Side-chain replacements in an antibody Fv modelled against ferrous iron transport protein A

The site on bacterial ferrous iron transport protein A poses a mixed chemical problem: nonpolar side chains and exposed strand backbone lie among charged residues, notably arginines. A binder must cover the former while finding partners or solvent for the latter. All structures and binding outcomes here are computational estimates, and none has been measured.

Target sequence: MAESCKLSEVPVGRTCKVKELKVKELLKQRILDLGMVPNTEVYVLRRSPWGDPTAYLIRDTCIALRKEEGDKIIVTMN

Starting Fv: VH: QVQLQESGPGLVAPSQSLSITCTVSGFSLTDVIVNWVRQPPGKGLEWLGMIFENGIKVYNSALKSRLSISKDNSKSQVFLKMNSLHTDDTARYYCARTEYLTMDYWGQGTTLTVSS VL: DIVLTQSPASLSASVGETVTITCRASGNVDIYLAWYQQKQGKSPQLLVYSTSNLADGVPSRFSGSGSGTQYSLKINSLQPEDFGSYYCQHHGYTPTTFGGGTKLEIK

Here is the predicted structure of the unmutated complex.
């Protein structure tokens, strides 16, 4: 069962899959270089105390994304 | 206050294994990330890997096949294990806390010499 | 992996001078660039995180700037205690990497 939402809305400790990237050119380059393409699994590792940025695990790589960046990545929940 | 202290064997022969312990105080390992970083004599810093509060580990890919990071939250200890040592692994080994994105507290480091 | 190239590798300056150390990244690191100071025989200490934010207790004579692939650490009115090595670090994704360092010597 899959529900679409923004990556930034996925709770810490949950896994999701990338559905669509709506990010700007510079962020898009960074996201694609790390292999975050449609159907890539993403695990939400931790959030800062102030909610920004959030750390995500993609395969063996951890990446920090700000809320404004995560808002532009659409995912389906596992 | 917040402290990290590394302890290790000091001198190890090539091809043997390294085990270093980071003992922490002033915070709980369930709240923070701990990193391992090394510094060869007279050289710069190399990140080895980290362990998250929930036990997830992320390693430097260049060293991943030889590294293992683990911890015991109840003993306030983080462990670094490295196999198949070379003389190039001679360095000062640090553990460092990340509460958020950067390493805000570091241990004093422990020196490892790999020599026959 | 992001490779960080610092320049200069070493630098001599007098107390009261202003110095700038640069860090060039092999790819876009966005805001995720930190600076550390390491005094002789000591552990590194965080100076700057996320490009321009001073860590607690760091004097305001330190400042960080940059974007994309070019970053700088500026030290105004150099003091005797500023002697040591300075390292930049990319902390936006793993592996987190460090520059080769800049050794600052006081004349």
């Amino acid at each position: 069962m899959a529900e679409s939402c923004k990556l930034s809305e996925v709770p810490v400790g949950r896994t999701c899959k990338v559905k669509e990237l709506k990010v700007k050119e510079l962020l898009k380059q960074r996201i694609l270089d790390l292999g975050m393409v449609p159907n890539t699994e993403v695990y939400v590792l931790r959030r800062s105390p102030w909610g920004d940025p959030t750390a995500y695990l993609i395969r063996d790589t951890c990446i920090a994304l700000r809320k404004e960046e995560g808002d532009k990545i659409i995912v389906t929940m596992n | 206050q917040v402290q990290l202290q590394e302890s290790g064997p000091g001198l190890v022969a090539p091809s043997q294994s390294l085990s270093i312990t980071c003992t922490v105080s002033g915070f709980s390992l369930t709240d923070v990330i701990v990193n391992w970083v090394r510094q060869p004599p007279g050289k710069g810093l190399e990140w080895l890997g980290m362990i998250f509060e929930n036990g997830i580990k992320v390693y430097n890919s260049a060293l991943k096949s030889r590294l293992s990071i683990s911890k015991d939250n109840s003993k306030s200890q983080v462990f670094l294990k490295m196999n198949s040592l070379h003389t190039d692994d001679t360095a000062r080994y640090y553990c460092a806390r990340t509460e958020y994105l950067t390493m805000d507290y570091w241990g004093q480091g422990t020196t490892l010499t790999v020599s026959s | 992996d992001i490779v960080l190239t610092q320049s200069p590798a070493s630098l001599s300056a007098s107390v009261g001078e202003t110095v700038t150390i640069t860090c060039r990244a092999s790819g876009n690191v966005d805001i995720y660039l930190a600076w550390y100071q390491q005094k002789q025989g000591k552990s590194p200490q965080l100076l700057v995180y996320s490009t321009s934010n001073l860590a607690d207790g760091v004097p305001s004579r330190f400042s960080g700037s940059g974007s994309g692939t070019q970053y700088s650490l500026k030290i105004n009115s150099l003091q005797p205690e500023d002697f040591g090595s300075y390292y930049c670090q990319h902390h936006g994704y793993t592996p987190t990497t460090f520059g080769g360092g800049t050794k600052l010597e006081i004349k």

Numbering runs sequentially along each chain. Antibody residues are marked VH or VL, and unmarked residues belong to the target. Each mutant derives from, and is compared with, the best design so far, called the template.

Initially, VH gathers around the strand residues Tyr43, Leu45 and Arg46 and the loop at Ser48 and Pro49. VL hydrogen-bonds to the backbone of Cys62 and Ala64 and reaches the helical residues Arg30 and Leu34.

1. VH I33V, in CDR-H1, is predicted to boost binding. Both isoleucine and valine rest against Arg46, so the contacts do not explain the gain, although the shorter branched side chain may fit more easily. The mutant becomes the template.

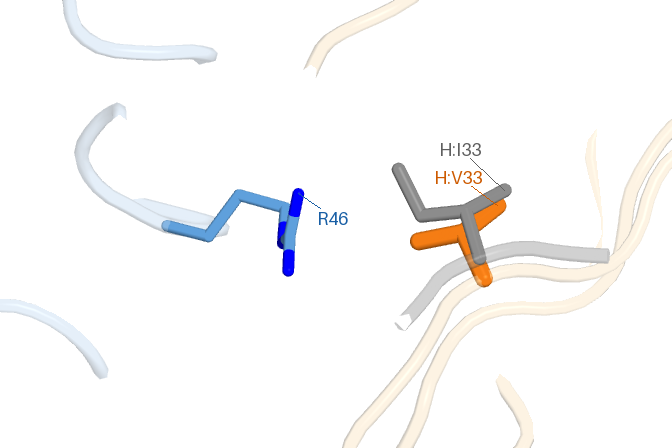
VH I33V beside Arg46, with the old side chain gray, the new one orange and target residues blue. Only one of the repeated predictions is pictured each time, with dashes for its possible hydrogen bonds; only those that persist from model to model count as bonds in the text.

2. With VH Y100G, in CDR-H3, the modelled interface improves. The tyrosine lies against Ser48 and Pro53, whereas glycine gives up that packing and forms a backbone hydrogen bond to Arg46. Removing the ring plausibly lets the main chain approach the target. This replacement is carried forward.

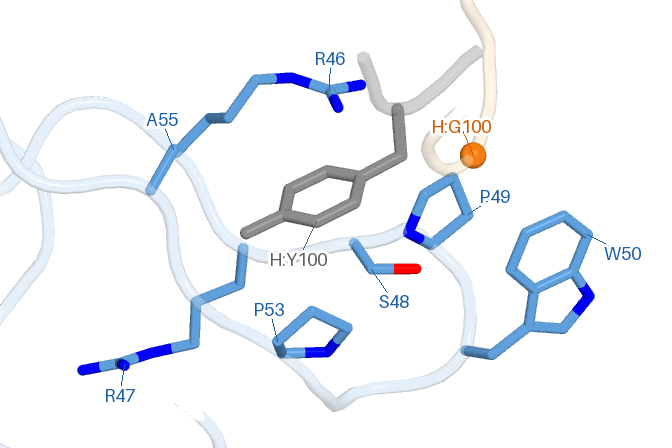
VH Y100G with target residues Arg46 to Trp50, Pro53 and Ala55.

3. VH E53D, in CDR-H2, leaves predicted binding about level. Aspartate keeps the salt bridge to Arg46 but lacks the longer glutamate's packing against it. Arg46 also trades a hydrogen bond with the VH Gly100 backbone for one with that of VH Asp31. Either acid seems adequate, and the template keeps glutamate.

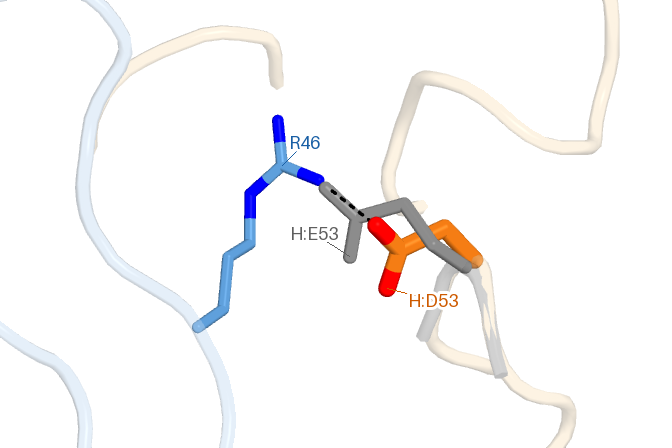
VH E53D next to Arg46.

4. Combining VH M50Y, T98Q and G100W with VL T94Y gives a large predicted loss. No reliable pose emerges, so the new contacts are unknown. In the template, VH Met50 and VL Thr94 engage Cys62, VH Thr98 grazes Arg46, and VH Gly100 hydrogen-bonds to it. Four larger side chains may crowd these sites, but their effects cannot be separated here.

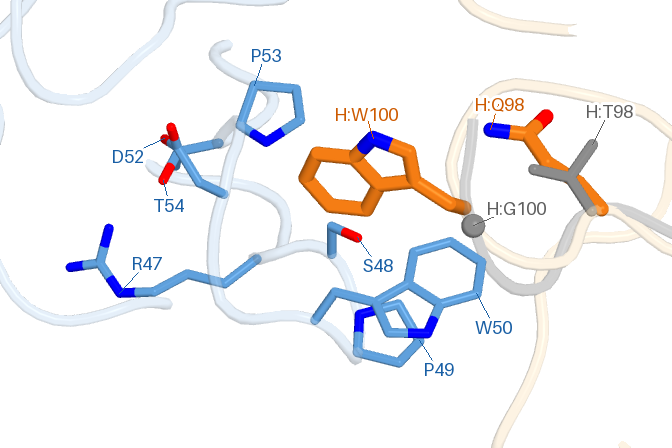
VH G100W and T98Q, superposed on the template's pose, with target residues Arg47 to Trp50 and Asp52 to Thr54.

5. VL Y93L, in CDR-L3, makes little difference to computed binding. Tyrosine contacts Ile63, and leucine reaches both Ile63 and Leu34. This nonpolar patch apparently does not require an aromatic ring. The template is unchanged.

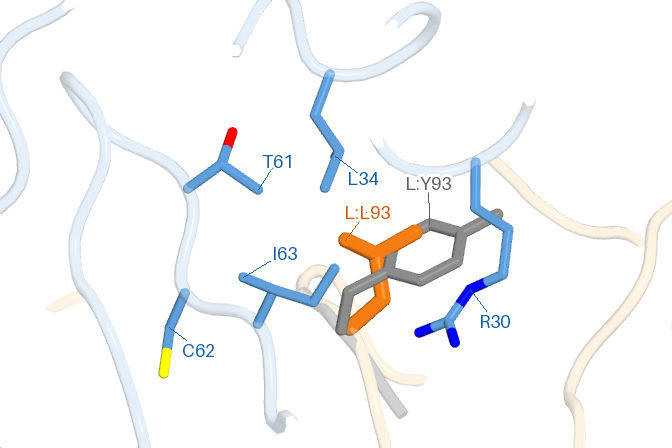
VL Y93L with Arg30, Leu34 and Thr61 to Ile63.

6. The mutant carrying VH V33I and I56F with VL G92M and Y93A comes out far behind in the prediction. VH Phe56 exchanges Tyr43 for Leu57 while keeping Leu45, and VH Asn54 loses its hydrogen bond to Tyr43. VL Met92 adds packing on Arg30 and Leu34, and VL Ala93 still touches Ile63. Undoing the favorable VH I33V probably contributes, but the other effects are unresolved.

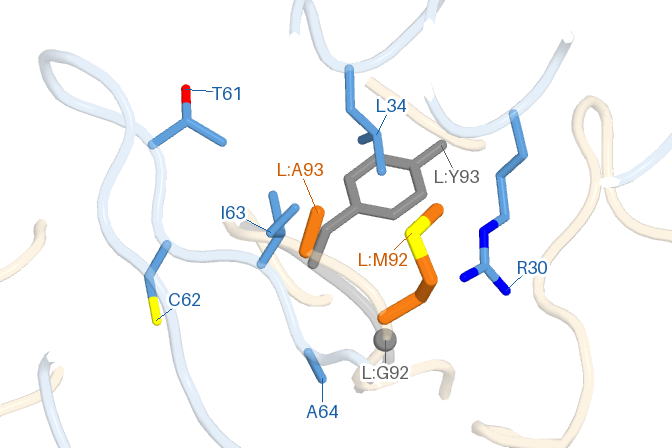
VL G92M and Y93A with Arg30, Leu34 and Thr61 to Ala64.

7. Computed binding goes down with VL Y32M, in CDR-L1. Tyrosine packs against Ala64, and methionine extends to Pro53 and Arg66 as well, so lost contacts are not the explanation. The rigid, hydroxyl-bearing ring may suit this partly polar surface better than a flexible thioether. Tyrosine stays.

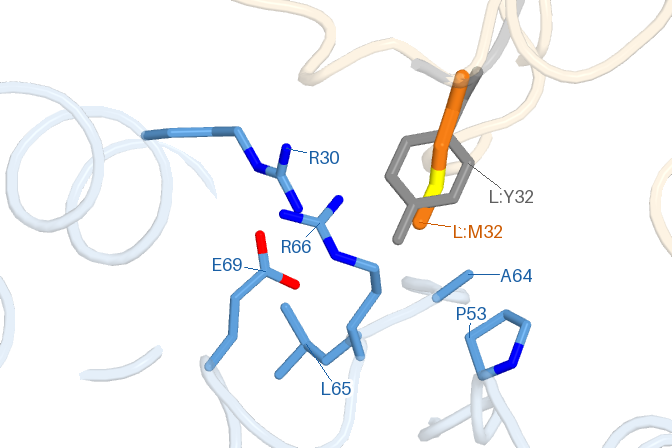
VL Y32M among Arg30, Pro53, Ala64 to Arg66 and Glu69.

8. VL Y93W yields neither a clear predicted gain nor a loss. The indole retains tyrosine's contact with Ile63 and spreads onto Arg30 and Leu34. There seems to be room for bulk here but little reward for it, and the replacement is not kept.

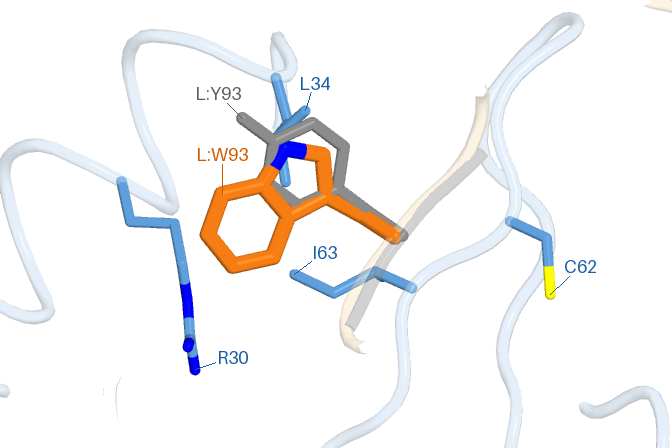
VL Y93W with Arg30, Leu34, Cys62 and Ile63.

9. When VH F52M and G100P accompany VL Y32W and T94L, the modelled interface deteriorates sharply. The mutant cannot be placed with confidence. The original residues contact Leu45, Arg46, Ala64 and Cys62. Proline restricts the backbone and lacks an amide hydrogen, while leucine lacks threonine's hydroxyl, so either could disrupt hydrogen bonding, though neither is tested alone.

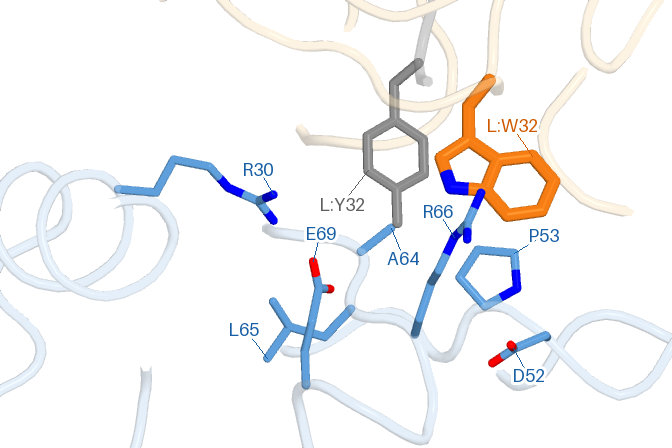
VL Y32W with Arg30, Asp52, Pro53, Ala64 to Arg66 and Glu69.

10. VH E99L and G100E together with VL Y32N and T94A are predicted to diminish binding greatly. The pose is too uncertain to assign contacts. The replacements alter both CDR-H3 residues whose backbone bonds to Arg46, remove the ring over Ala64 and delete the hydroxyl beside Cys62. Any of these could matter.

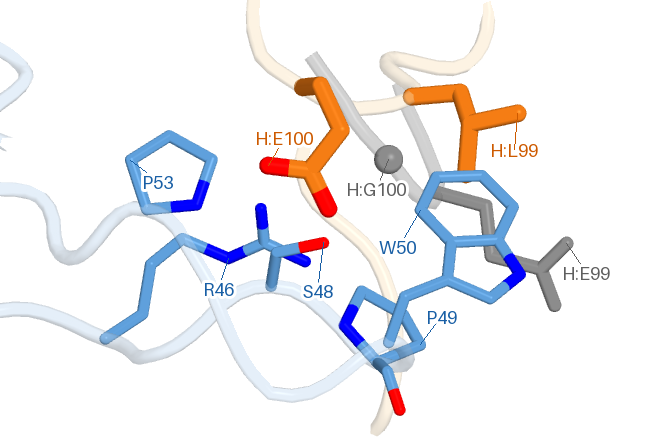
VH G100E and E99L, overlaid on the template's pose, with Arg46, Ser48 to Trp50 and Pro53.

11. Predicted binding holds roughly steady with VL Y93R. Arginine adds Leu34 to tyrosine's contact with Ile63, presumably through its aliphatic stem. Elsewhere, VH Phe52 gains packing on Cys62 and VL Tyr32 a hydrogen bond to Arg66. The position appears to tolerate even a charge, but the template stands.

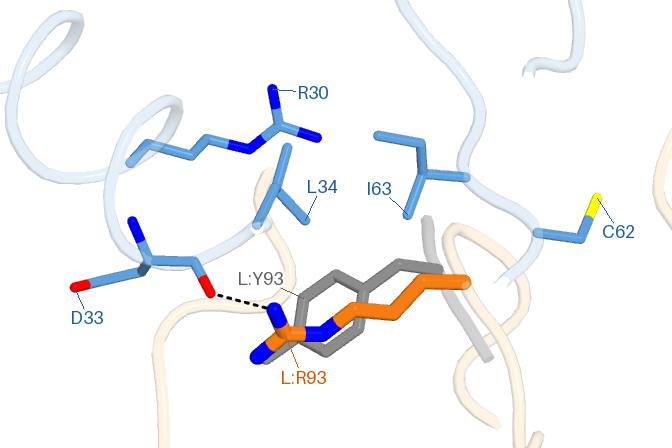
VL Y93R with Arg30, Asp33, Leu34, Cys62 and Ile63.

12. VH M50Y alone, in CDR-H2, causes a steep predicted loss. Methionine packs on Cys62, whereas tyrosine finds no stable partner. VH Phe52 and Gly100 lose their contacts with Arg46, and new ones, including a salt bridge from VH Glu99 to Arg46, do not compensate. The rigid ring probably fits poorly and shifts its neighbors. This replacement could by itself account for the loss in mutant 4.

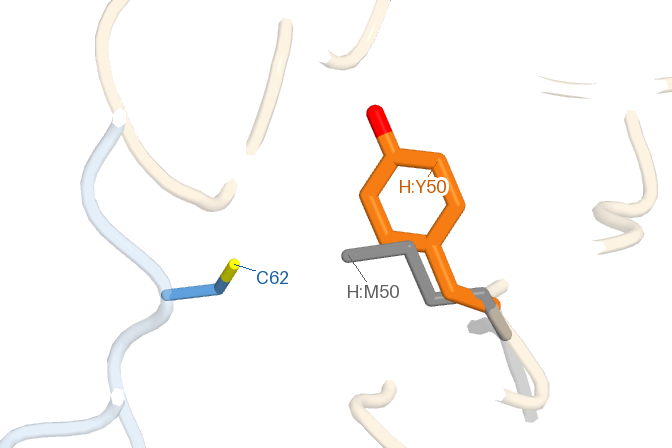
VH M50Y near Cys62.

13. Computed binding falls markedly for VH E99D and L101G with VL Y32L and Y93K. VH Asp99 lies against Pro49 and Trp50, and the backbone bonds from VH positions 99 and 100 to Arg46 both disappear. VH Gly101 loses leucine's hold on Pro53. VL Leu32 contacts the same residues as the methionine of mutant 7, and VL Lys93 covers Leu34 and Ile63. A displaced CDR-H3 and the missing VL Tyr32 are plausible, unseparated causes.

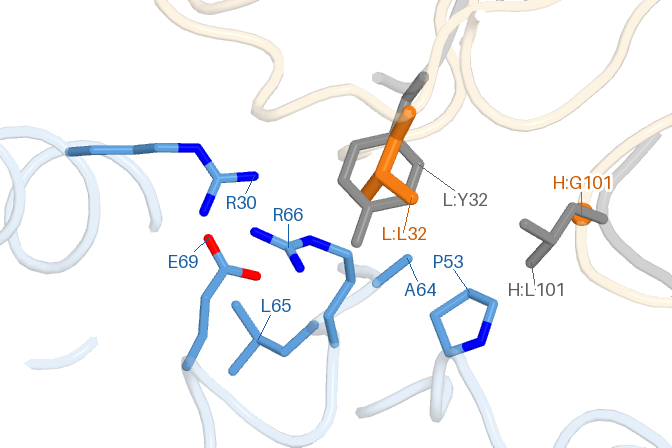
VL Y32L and VH L101G with Arg30, Pro53, Ala64 to Arg66 and Glu69.

14. The combination of VH N54R and I56V with VL G92L and Y93I comes out ahead in the prediction. VH Arg54 gives up asparagine's hydrogen bond to Tyr43 and only brushes Val12, Gly13 and Tyr43. VH Val56 preserves packing on Tyr43 and Leu45, and VL Leu92 keeps the backbone bond with Ala64. VL Ile93 reaches Leu34 and Thr61 as well as Ile63, while VH Val58 gains contact with Cys62. Closer nonpolar packing may underlie the gain, but no single replacement can be credited. All four enter the template.

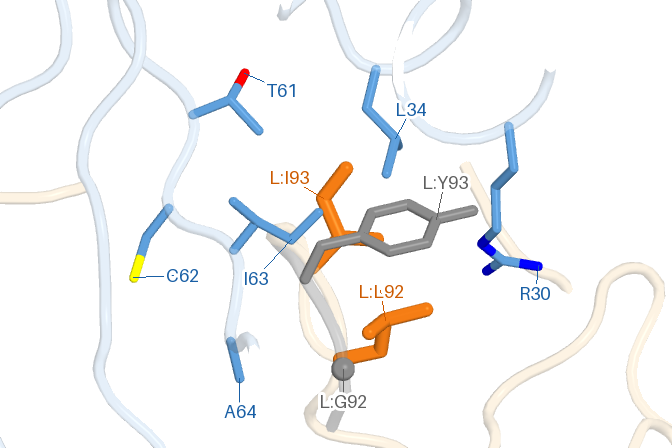
VL Y93I and G92L with Arg30, Leu34 and Thr61 to Ala64.

15. VH T98I, in CDR-H3, is predicted to diminish binding. Both residues make only marginal contact with Arg46, but VH Met50 loses its packing on Cys62. The effect may be indirect, with the small polar threonine helping to position neighboring residues. Threonine is retained.

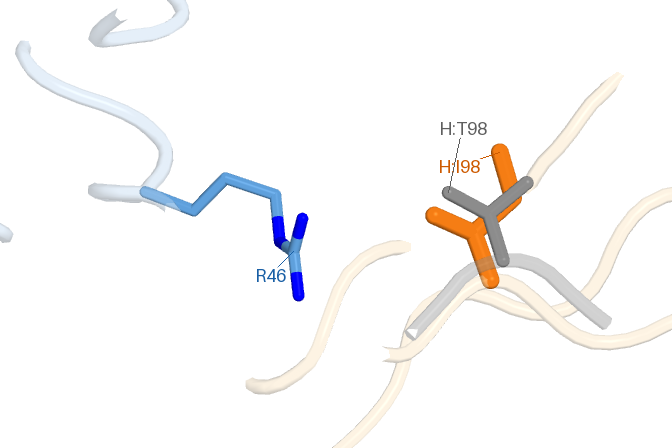
VH T98I near Arg46.

16. The modelled interface deteriorates severely with VH E53W. Glutamate packs against Arg46 and pairs with its charge, while the tryptophan mutant has no dependable pose. Since aspartate is tolerated, loss of the carboxylate is a likely cause, possibly compounded by the indole's bulk.

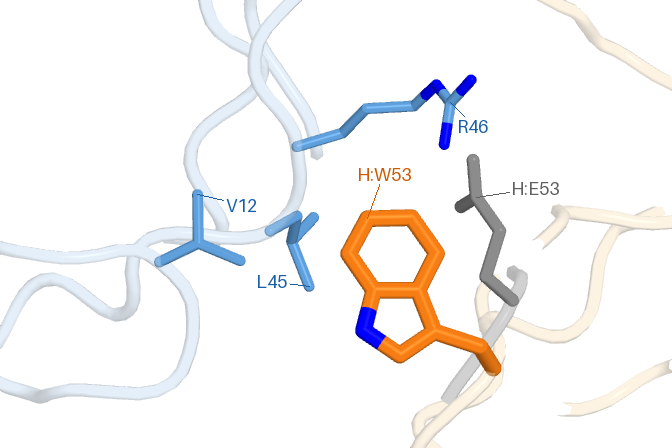
VH E53W with Val12, Leu45 and Arg46.

17. VH V56A and L101F with VL D30E and T94M produce a large predicted loss. VH Ala56 scarcely reaches Tyr43 and Leu45, although VH Phe101 adds Ser48 and Ala55 to the Pro53 contact. VL Glu30 pairs with Arg30 instead of Arg66 and remains near the like charge of Glu69. VL Met94 keeps the backbone pairing with Cys62 but loses the side-chain hydrogen bond, and VH Met50 and Val58 no longer pack there. A looser hold on Cys62 may contribute, though no replacement is isolated.

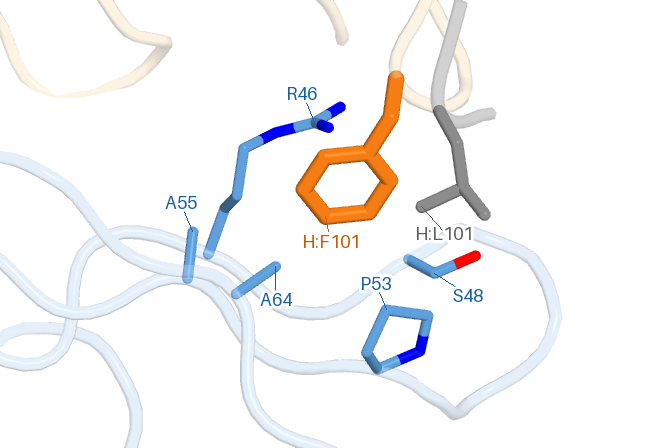
VH L101F with Arg46, Ser48, Pro53, Ala55 and Ala64.

Mutant 14 is the best design overall, carrying VH I33V, N54R, I56V and Y100G with VL G92L and Y93I. It comes out far ahead of the starting Fv in the prediction, with moderate confidence in the modelled interface.

Final Fv: VH: QVQLQESGPGLVAPSQSLSITCTVSGFSLTDVVVNWVRQPPGKGLEWLGMIFERGVKVYNSALKSRLSISKDNSKSQVFLKMNSLHTDDTARYYCARTEGLTMDYWGQGTTLTVSS VL: DIVLTQSPASLSASVGETVTITCRASGNVDIYLAWYQQKQGKSPQLLVYSTSNLADGVPSRFSGSGSGTQYSLKINSLQPEDFGSYYCQHHLITPTTFGGGTKLEIK

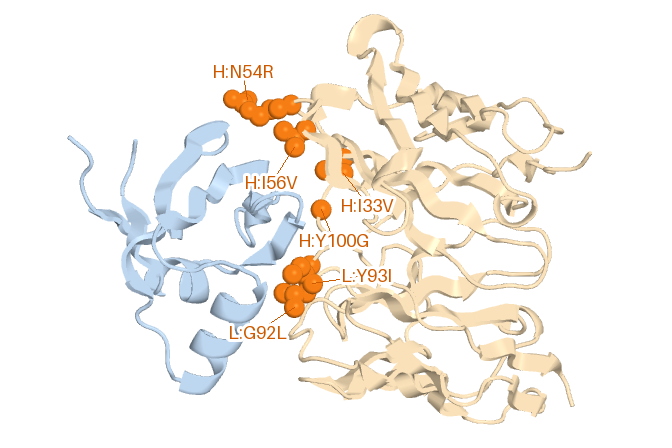
The final complex, with the target pale blue, the Fv pale orange and side chains that differ from the start as orange spheres.

The predictions favor a binder anchored at Arg46 and along the strand from Cys62 to Ala64. Around Arg46, they favor an acid at VH 53, valine at VH 33, threonine at VH 98 and glycine at VH 100, with the CDR-H3 backbone available for hydrogen bonding. Along the strand, they favor methionine at VH 50, tyrosine at VL 32 and backbone pairing through VL 92 and 94. Threonine at VL 94 adds a hydrogen bond, although it is never replaced alone.

The best model also places medium-sized aliphatic residues at VH 56, against Tyr43 and Leu45, and at the permissive VL 93, against Leu34 and Ile63. Its salt bridges from VL Asp30 to Arg66 and VH Lys64 to Asp60 are of untested individual value. The predictions argue against bulky rings at VH 50, 53 and 100, and against adding contacts at the expense of these anchors.